User: The target is a DUF2383 domain-containing protein from the Bacteroidota/Chlorobiota group, possibly a single domain of it, and the binder is a 78-residue minibinder.

Target sequence: MPNPIKEALLNRGWAGQTLSRSETVDRIDPLIRQHIELNHHYGAAIRHCDDERVVDVLERLQKTARTDVGKLSETVLSCGGTPYNGTDLSPEDFTLKGSLSNLFEELRDLETAFNDALGEELDLEHQMRTRGVLQAIRSNSQDRLDALDALQRRIGDAA

Starting design: MKVDAILYFKKEDEEEFKKVQEFTFEVENASDFYDSPFIENPDDLFMDLLKNPGKIIVKNSTFDSGNKVRLELKKKED

This is the structural model for those sequences.
């Protein structure tokens, strides 16, 4: 059993207003699910694309996105939670229909929604370690948005 | 195939891994592993599991914090 004084100190943040470890798990675990679903959409994009240069870019974006899920998962684990693991999702549920252009708009919309969700979490009084993780992941999300914009322009120019 | 998995976690300042989660799930192809942050080579893992029923395959990850994850996977024997 943890020391009650130690437990109280860990649950108090900077000004005694910081989210507890349990509250952190409750807030972060839905972000893990959202990020895993986003990563499935990157996978669907890769499966539907026959342009090797586009695929190479999307695979690099997916790789950083998977690493960021790991950071969120570690946050949940370090708070004593069990992170969502995505085993109830099937890649087949993320099969995309339509043109490559529609695919990129969907990816941008989903990445933007995730970026916005991270922004909302950064308005909360998360522990400093958690804030650092959220800030880093949001920066990576923005980098992916910038890359998707650049990729979409290349495809539009080739059309 | 059905795969049994056990997830262990160890904080950097602790001595022992602790079991966090134990679960069984259906795997039809390597893409079922692509969303896992603890699996670097999903195609290799899928083939290793398929070819070695009952063998425990271990994947280790170390975070920048020094915290560690150990994922033990085994294809269920028929």
């Amino acid at each position: 059993m943890p020391n009650p004084i130690k437990e109280a100190l860990l649950n108090r943040g900077w000004a005694g207003q910081t989210l507890s470890r349990s509250e952190t798990v409750d807030r972060i675990d839905p972000l893990i699910r959202q990020h895993i679903e986003l990563n499935h959409h990157y996978g669907a994009a890769i499966r539907h694309c026959d342009d090797e240069r586009v695929v190479d870019v999307l695979e690099r974006l997916q790789k950083t996105a998977r690493t960021d899920v790991g950071k969120l998962s570690e946050t949940v684990l370090s708070c004593g939670g069990t992170p969502y693991n995505g085993t109830d999702l099937s890649p087949e549920d993320f099969t995309l229909k339509g043109s490559l252009s529609n695919l990129f708009e969907e990816l941008r919309d989903l990445e933007t929604a995730f970026n916005d969700a991270l922004g909302e979490e950064l308005d909360l009084e998360h522990q400093m370690r958690t804030r650092g993780v959220l800030q880093a992941i949001r920066s990576n999300s923005q980098d992916r948005l910038d890359a998707l914009d650049a990729l979409q322009r290349r495809i539009g120019d080739a059309a | 195939m059905k795969v049994d998995a056990i997830l262990y976690f160890k904080k950097e300042d602790e001595e022992e891994f602790k079991k966090v989660q134990e679960f069984t799930f259906e795997v039809e192809n390597a893409s079922d592993f692509y969303d896992s942050p603890f699996i670097e080579n999903p195609d290799d893992l899928f083939m290793d599991l398929l070819k070695n029923p009952g063998k425990i395959i271990v994947k280790n990850s170390t975070f920048d914090s020094g915290n560690k994850v150990r994922l033990e996977l085994k294809k269920k024997e028929d």

How does this design sit on the target?

Model: All structures and binding outcomes here are computed, and none has been checked by experiment. The binder covers a helical surface and a neighboring loop. On the helical part, binder P37 rests against target V69 and G70, F63 against G70 and E74, and F9 against L77 and S78, while binder S65 and N67 hydrogen-bond to E74. The binder's second strand, carrying V20, Q21, F23 and F25, follows the target loop containing T82, N85 and T87. Binder D35 meets target I36 and H40.

User: What does the substitution F63V do?

Model: Predicted binding is sharply reduced. In the starting design, this ring on the binder's third strand lies over target G70 and E74. The mutant has no reliable placement on the target. Glycine leaves an exposed patch of helix that a broad ring can cover, and valine is probably too short to do so.

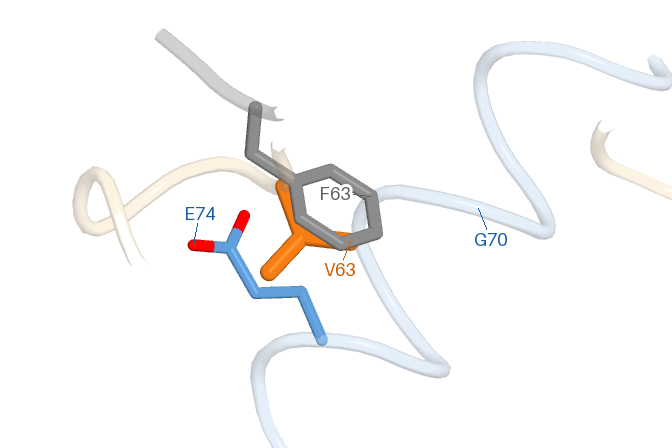
F63V laid onto the earlier pose near target G70 and E74, with the old side chain gray, the new one orange and target residues blue. Dashes in these pictures mark polar contacts in a single prediction; the text follows the consensus of the predictions, so the two can differ.

User: And F63D, with a charge at that position?

Model: It also scores far below the starting design, and its docking is uncertain. Like valine, aspartate lacks the ring that covers G70. It may additionally be repelled by target E74.

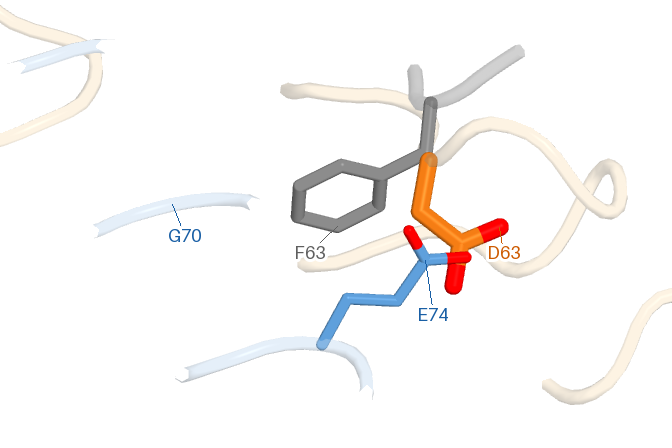
F63D laid onto the earlier pose beside target G70 and E74.

User: How does Q21H fare?

Model: This mutant badly underperforms in silico. Binder Q21, on the second strand, leans on target T82 and hydrogen-bonds to N85. With histidine, no dependable complex emerges. A rigid ring may be unable to place its polar atoms where the flexible glutamine does.

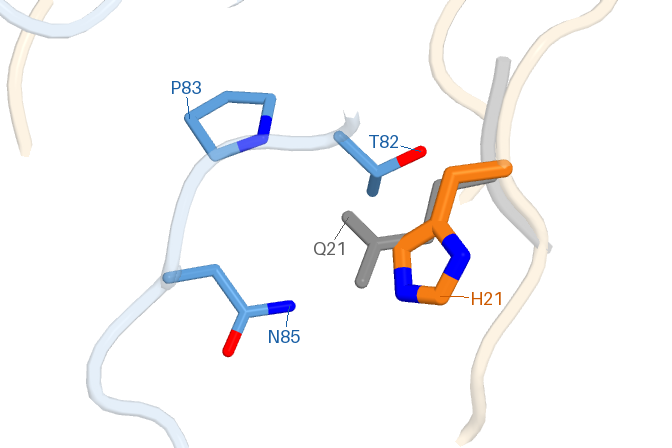
Q21H laid onto the earlier pose, with target T82, P83 and N85.

User: What about F38I?

Model: It comes out far behind in the prediction. Binder F38 sits in a loop and only grazes target S73, yet the mutant has no trustworthy binding position. So slight a contact doesn't explain the loss, though the ring might support the binder's own loop.

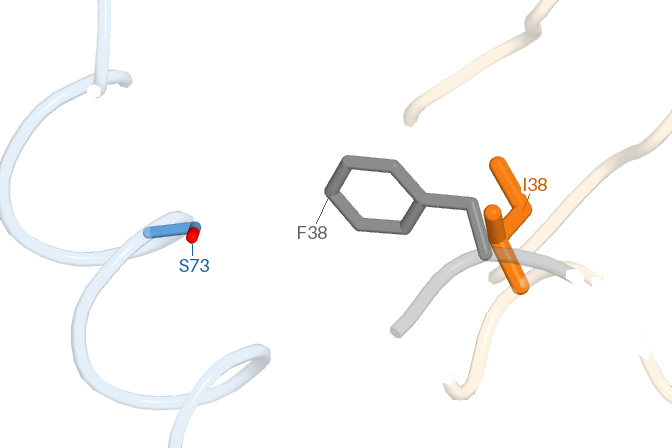
F38I laid onto the earlier pose near target S73.

User: What happens with N67Y?

Model: The mutant is expected to be a much weaker binder. N67, on the binder's fourth strand, lies against target E74 and hydrogen-bonds to it. The prediction cannot place the tyrosine version with confidence, which suggests that a large ring doesn't fit this polar spot.

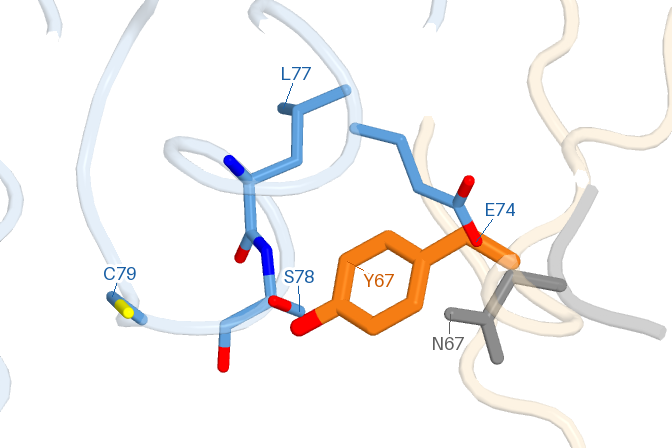
N67Y laid onto the earlier pose, with target E74, L77, S78 and C79.

User: And serine there, N67S?

Model: Predicted binding is essentially unchanged. Serine keeps both the contact and the hydrogen bond with E74, and the backbone of binder I39 gains a hydrogen bond to target R66. A small hydrogen-bond donor seems sufficient at 67. With no clear gain, the starting design remains the running best.

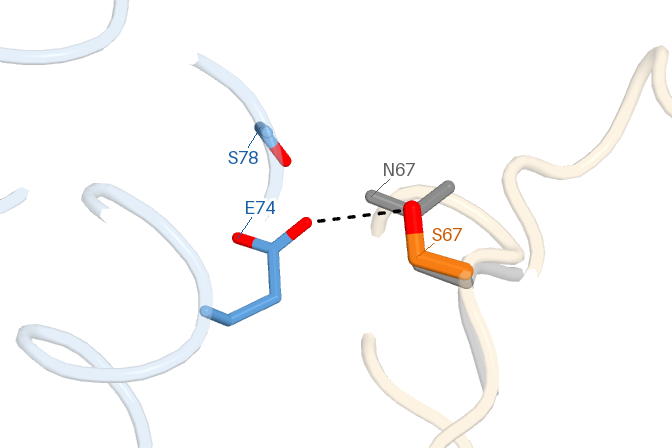
N67S beside target E74 and S78.

User: How does F9L compare?

Model: It scores far below the running best. F9, on the binder's first strand, covers target L77 and S78, and the mutant has no convincing docked arrangement. Leucine is still hydrophobic, so the likely problem is its smaller surface and shorter reach.

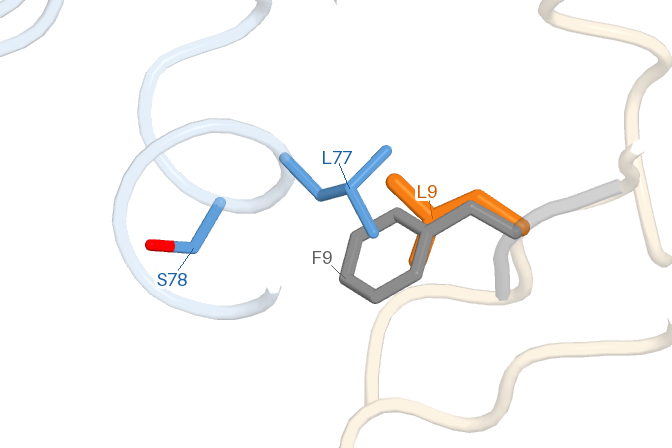
F9L laid onto the earlier pose, with target L77 and S78.

User: What does F25M do?

Model: It comes out about level in the prediction. F25, on the binder's second strand, rests against target T87, whereas methionine only brushes it. That contact can apparently loosen at little cost. The substitution is not carried forward.

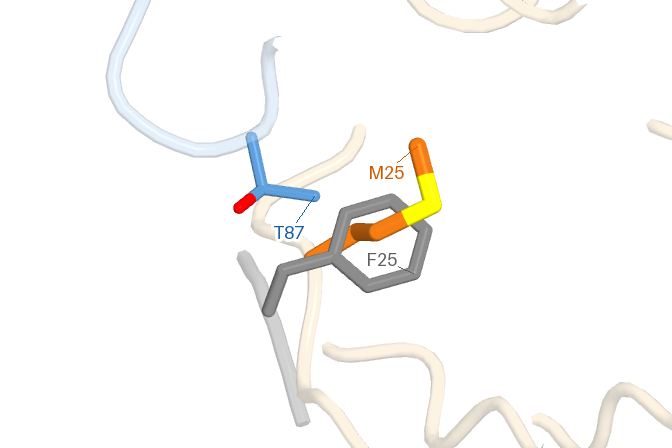
F25M next to target T87.

User: And V20I, which adds one methylene group?

Model: Predicted binding is greatly reduced. Isoleucine touches target L77 and T82 just as valine does, but the binder shifts on the target. The space between that helix and loop may be too tight for the extra bulk.

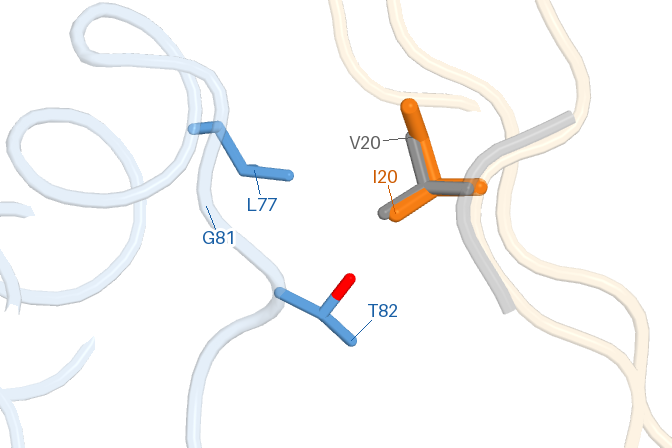
V20I among target L77, G81 and T82.

User: What about F25L?

Model: It scores about the same as the running best and is not kept. Leucine preserves the contact with T87, while binder Q21 trades its hydrogen bond to target N85 for one to the backbone of P83. Position 25 again appears not to need phenylalanine.

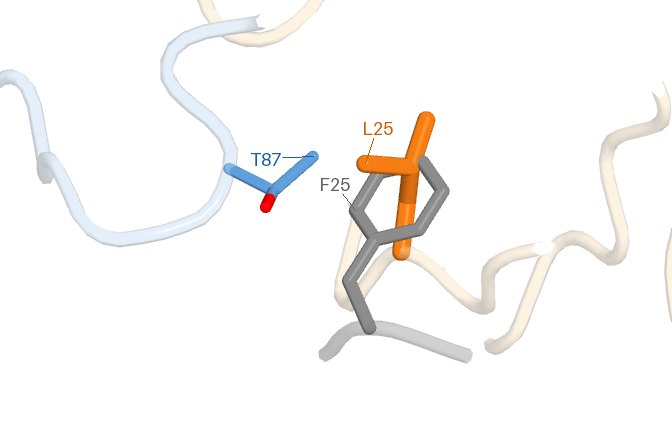
F25L next to target T87.

User: And F25H?

Model: This mutant outperforms the starting design in silico and becomes the running best. Histidine still lies against T87, and binder V20 exchanges its packing against target T82 for a backbone hydrogen bond to it. Since phenylalanine, methionine and leucine are about equivalent, a more polar ring may better suit this threonine-bearing loop, though no new bond from histidine itself appears.

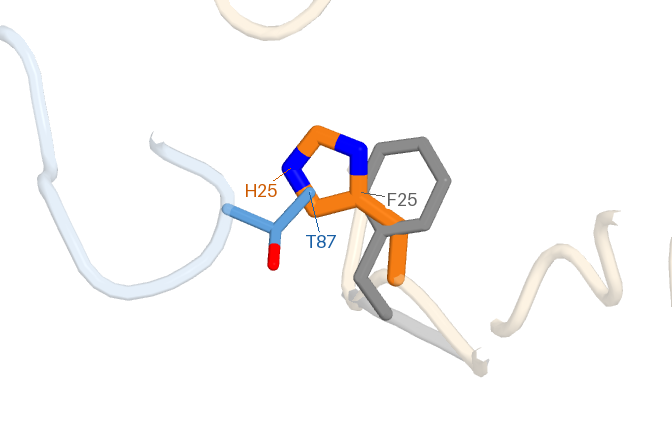
F25H next to target T87.

User: With H25 in place, what does D35A do?

Model: Predicted binding is improved, and the substitution is carried forward. D35, in the binder's first helix, touches target I36 and H40 and hydrogen-bonds to H40. Alanine gives up the bond but still touches both. Nearby, binder S31 gains contact with target P91, and binder Y34 with G43 and Q62, although Y34 loses its backbone hydrogen bond to R66. A small, uncharged side chain plausibly lets this helix settle more snugly.

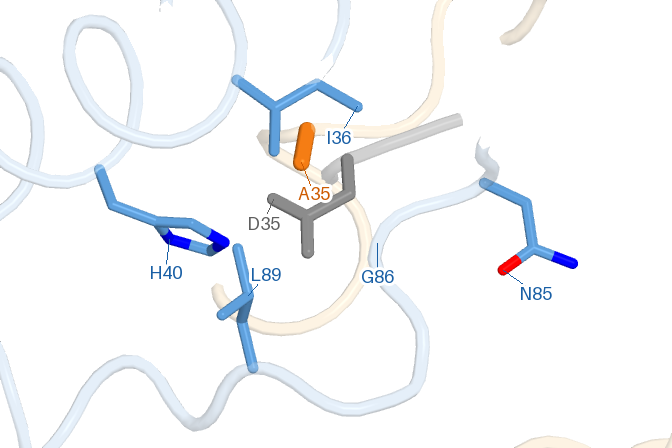
D35A with target I36, H40, N85, G86 and L89.

User: What if that alanine becomes lysine, A35K?

Model: The mutant falls far behind the running best in the prediction. Lysine leaves I36 and H40, lying against target G86 and hydrogen-bonding to the backbone of G86 and L89. Binder S31 loses its contact with P91, and binder S65 loses a hydrogen bond to target R129. The long, charged side chain probably disturbs the helix's seating more than its new bonds can repay.

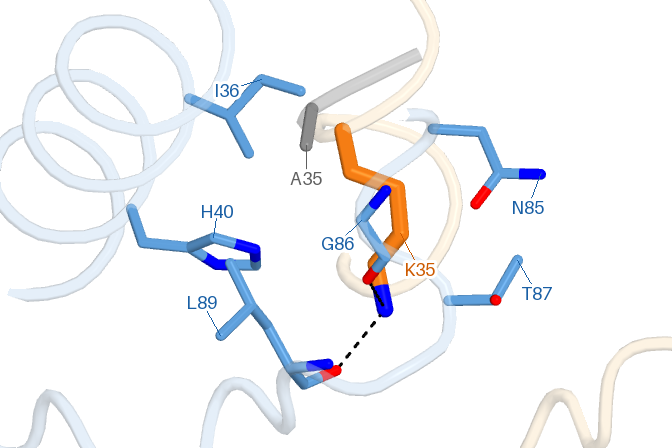
A35K with target I36, H40, N85, G86, T87 and L89.

User: How does I39L fare?

Model: It underperforms the running best in silico. Either side chain at this binder loop position makes only glancing contact with target R66. Elsewhere, binder V20 regains its packing against T82, but Q21 loses its bond to the P83 backbone, S31 leaves P91, and Y34 leaves G43. The effect seems indirect, perhaps through the loop's shape.

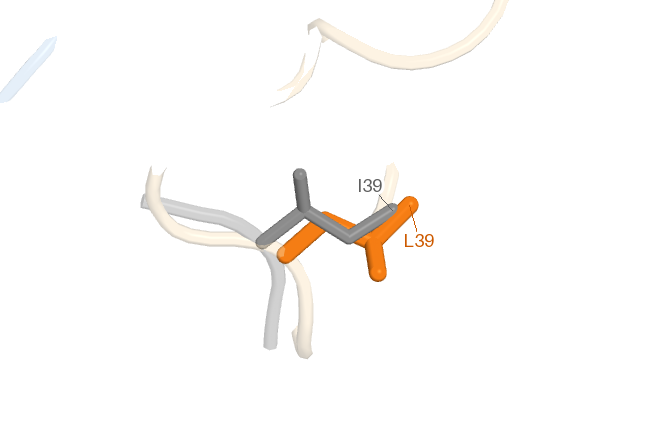
I39L, with no target residue near enough to be drawn.

User: What does F9W do?

Model: The mutant is expected to be a stronger binder and becomes the running best, keeping H25 and A35. Tryptophan retains the contacts with L77 and S78 and extends to E74. Binder Q21 now lies against N85, and Y34 lies against R66 and regains its backbone bond to it. Y34's contact with G43 is lost, along with the hydrogen bonds from binder E40's backbone to R66 and from S65 to R129. Taken with F9L, this suggests that position 9 rewards a broad aromatic surface.

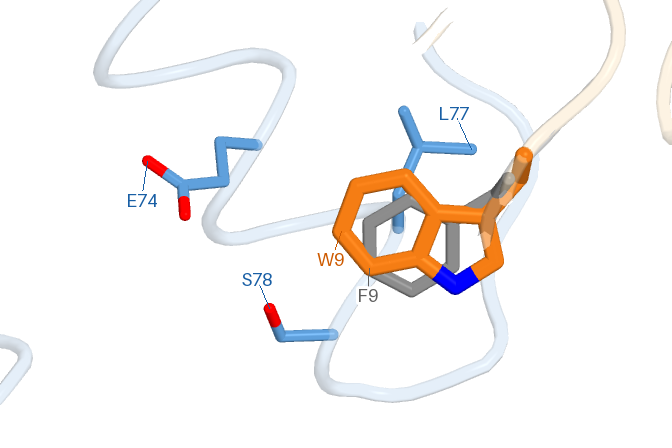
F9W against target E74, L77 and S78.

User: And Y34R?

Model: It scores below the running best and is not kept. Y34, in the binder's first helix, lies against target Q62 and R66. Arginine keeps the backbone hydrogen bond to R66 but loses both packing contacts. Binder A35 shifts from G86 to H40 and E40 regains its backbone bond to R66, while V20 loses its bond to T82 and Q21 its contact with N85. Removing the ring and putting a positive charge near R66 may both contribute.

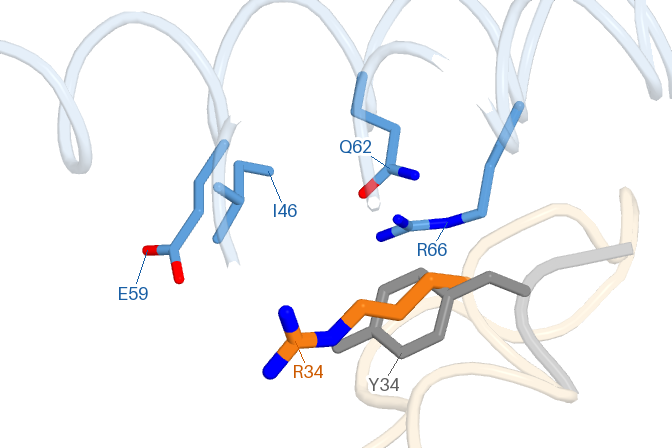
Y34R with target I46, E59, Q62 and R66.

User: Which design is best overall, and what does this target want from a binder?

Model: The best design combines F25H, D35A and F9W. It scores far above the starting design, and its interface is predicted with confidence.

Final design: MKVDAILYWKKEDEEEFKKVQEFTHEVENASDFYASPFIENPDDLFMDLLKNPGKIIVKNSTFDSGNKVRLELKKKED

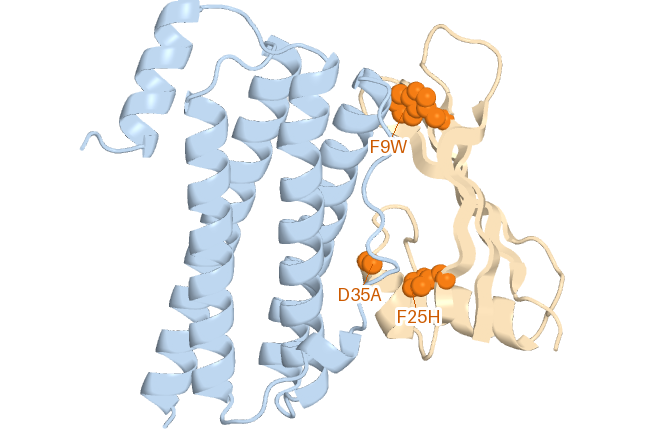
The whole final complex, with the target pale blue, the binder pale orange and the side chains that differ from the start as orange spheres.

On the target's helical surface, the predictions favor aromatic cover: tryptophan at binder position 9 over E74, L77 and S78, phenylalanine at 63 against E74, and tyrosine at 34 against Q62 and R66. Target E74 also takes hydrogen bonds from binder S65 and position 67, where asparagine or serine serves. Target R66 bonds to the binder's backbone at 34, 36 and 39, and binder P37 covers V69 and G70.

Along the target loop, the predictions favor compact valine at 20 beside L77 and T82, flexible glutamine at 21 beside T82, P83 and N85, and histidine at the otherwise tolerant position 25 against T87. Position 35, which ends up against target G86, does best with a small, neutral alanine.

They disfavor smaller side chains at 9 and 63, extra bulk at 20 and 67, histidine at 21, arginine at 34 and lysine at 35. They also favor leaving binder F38 and I39 in place, even though those side chains have little direct contact with the target.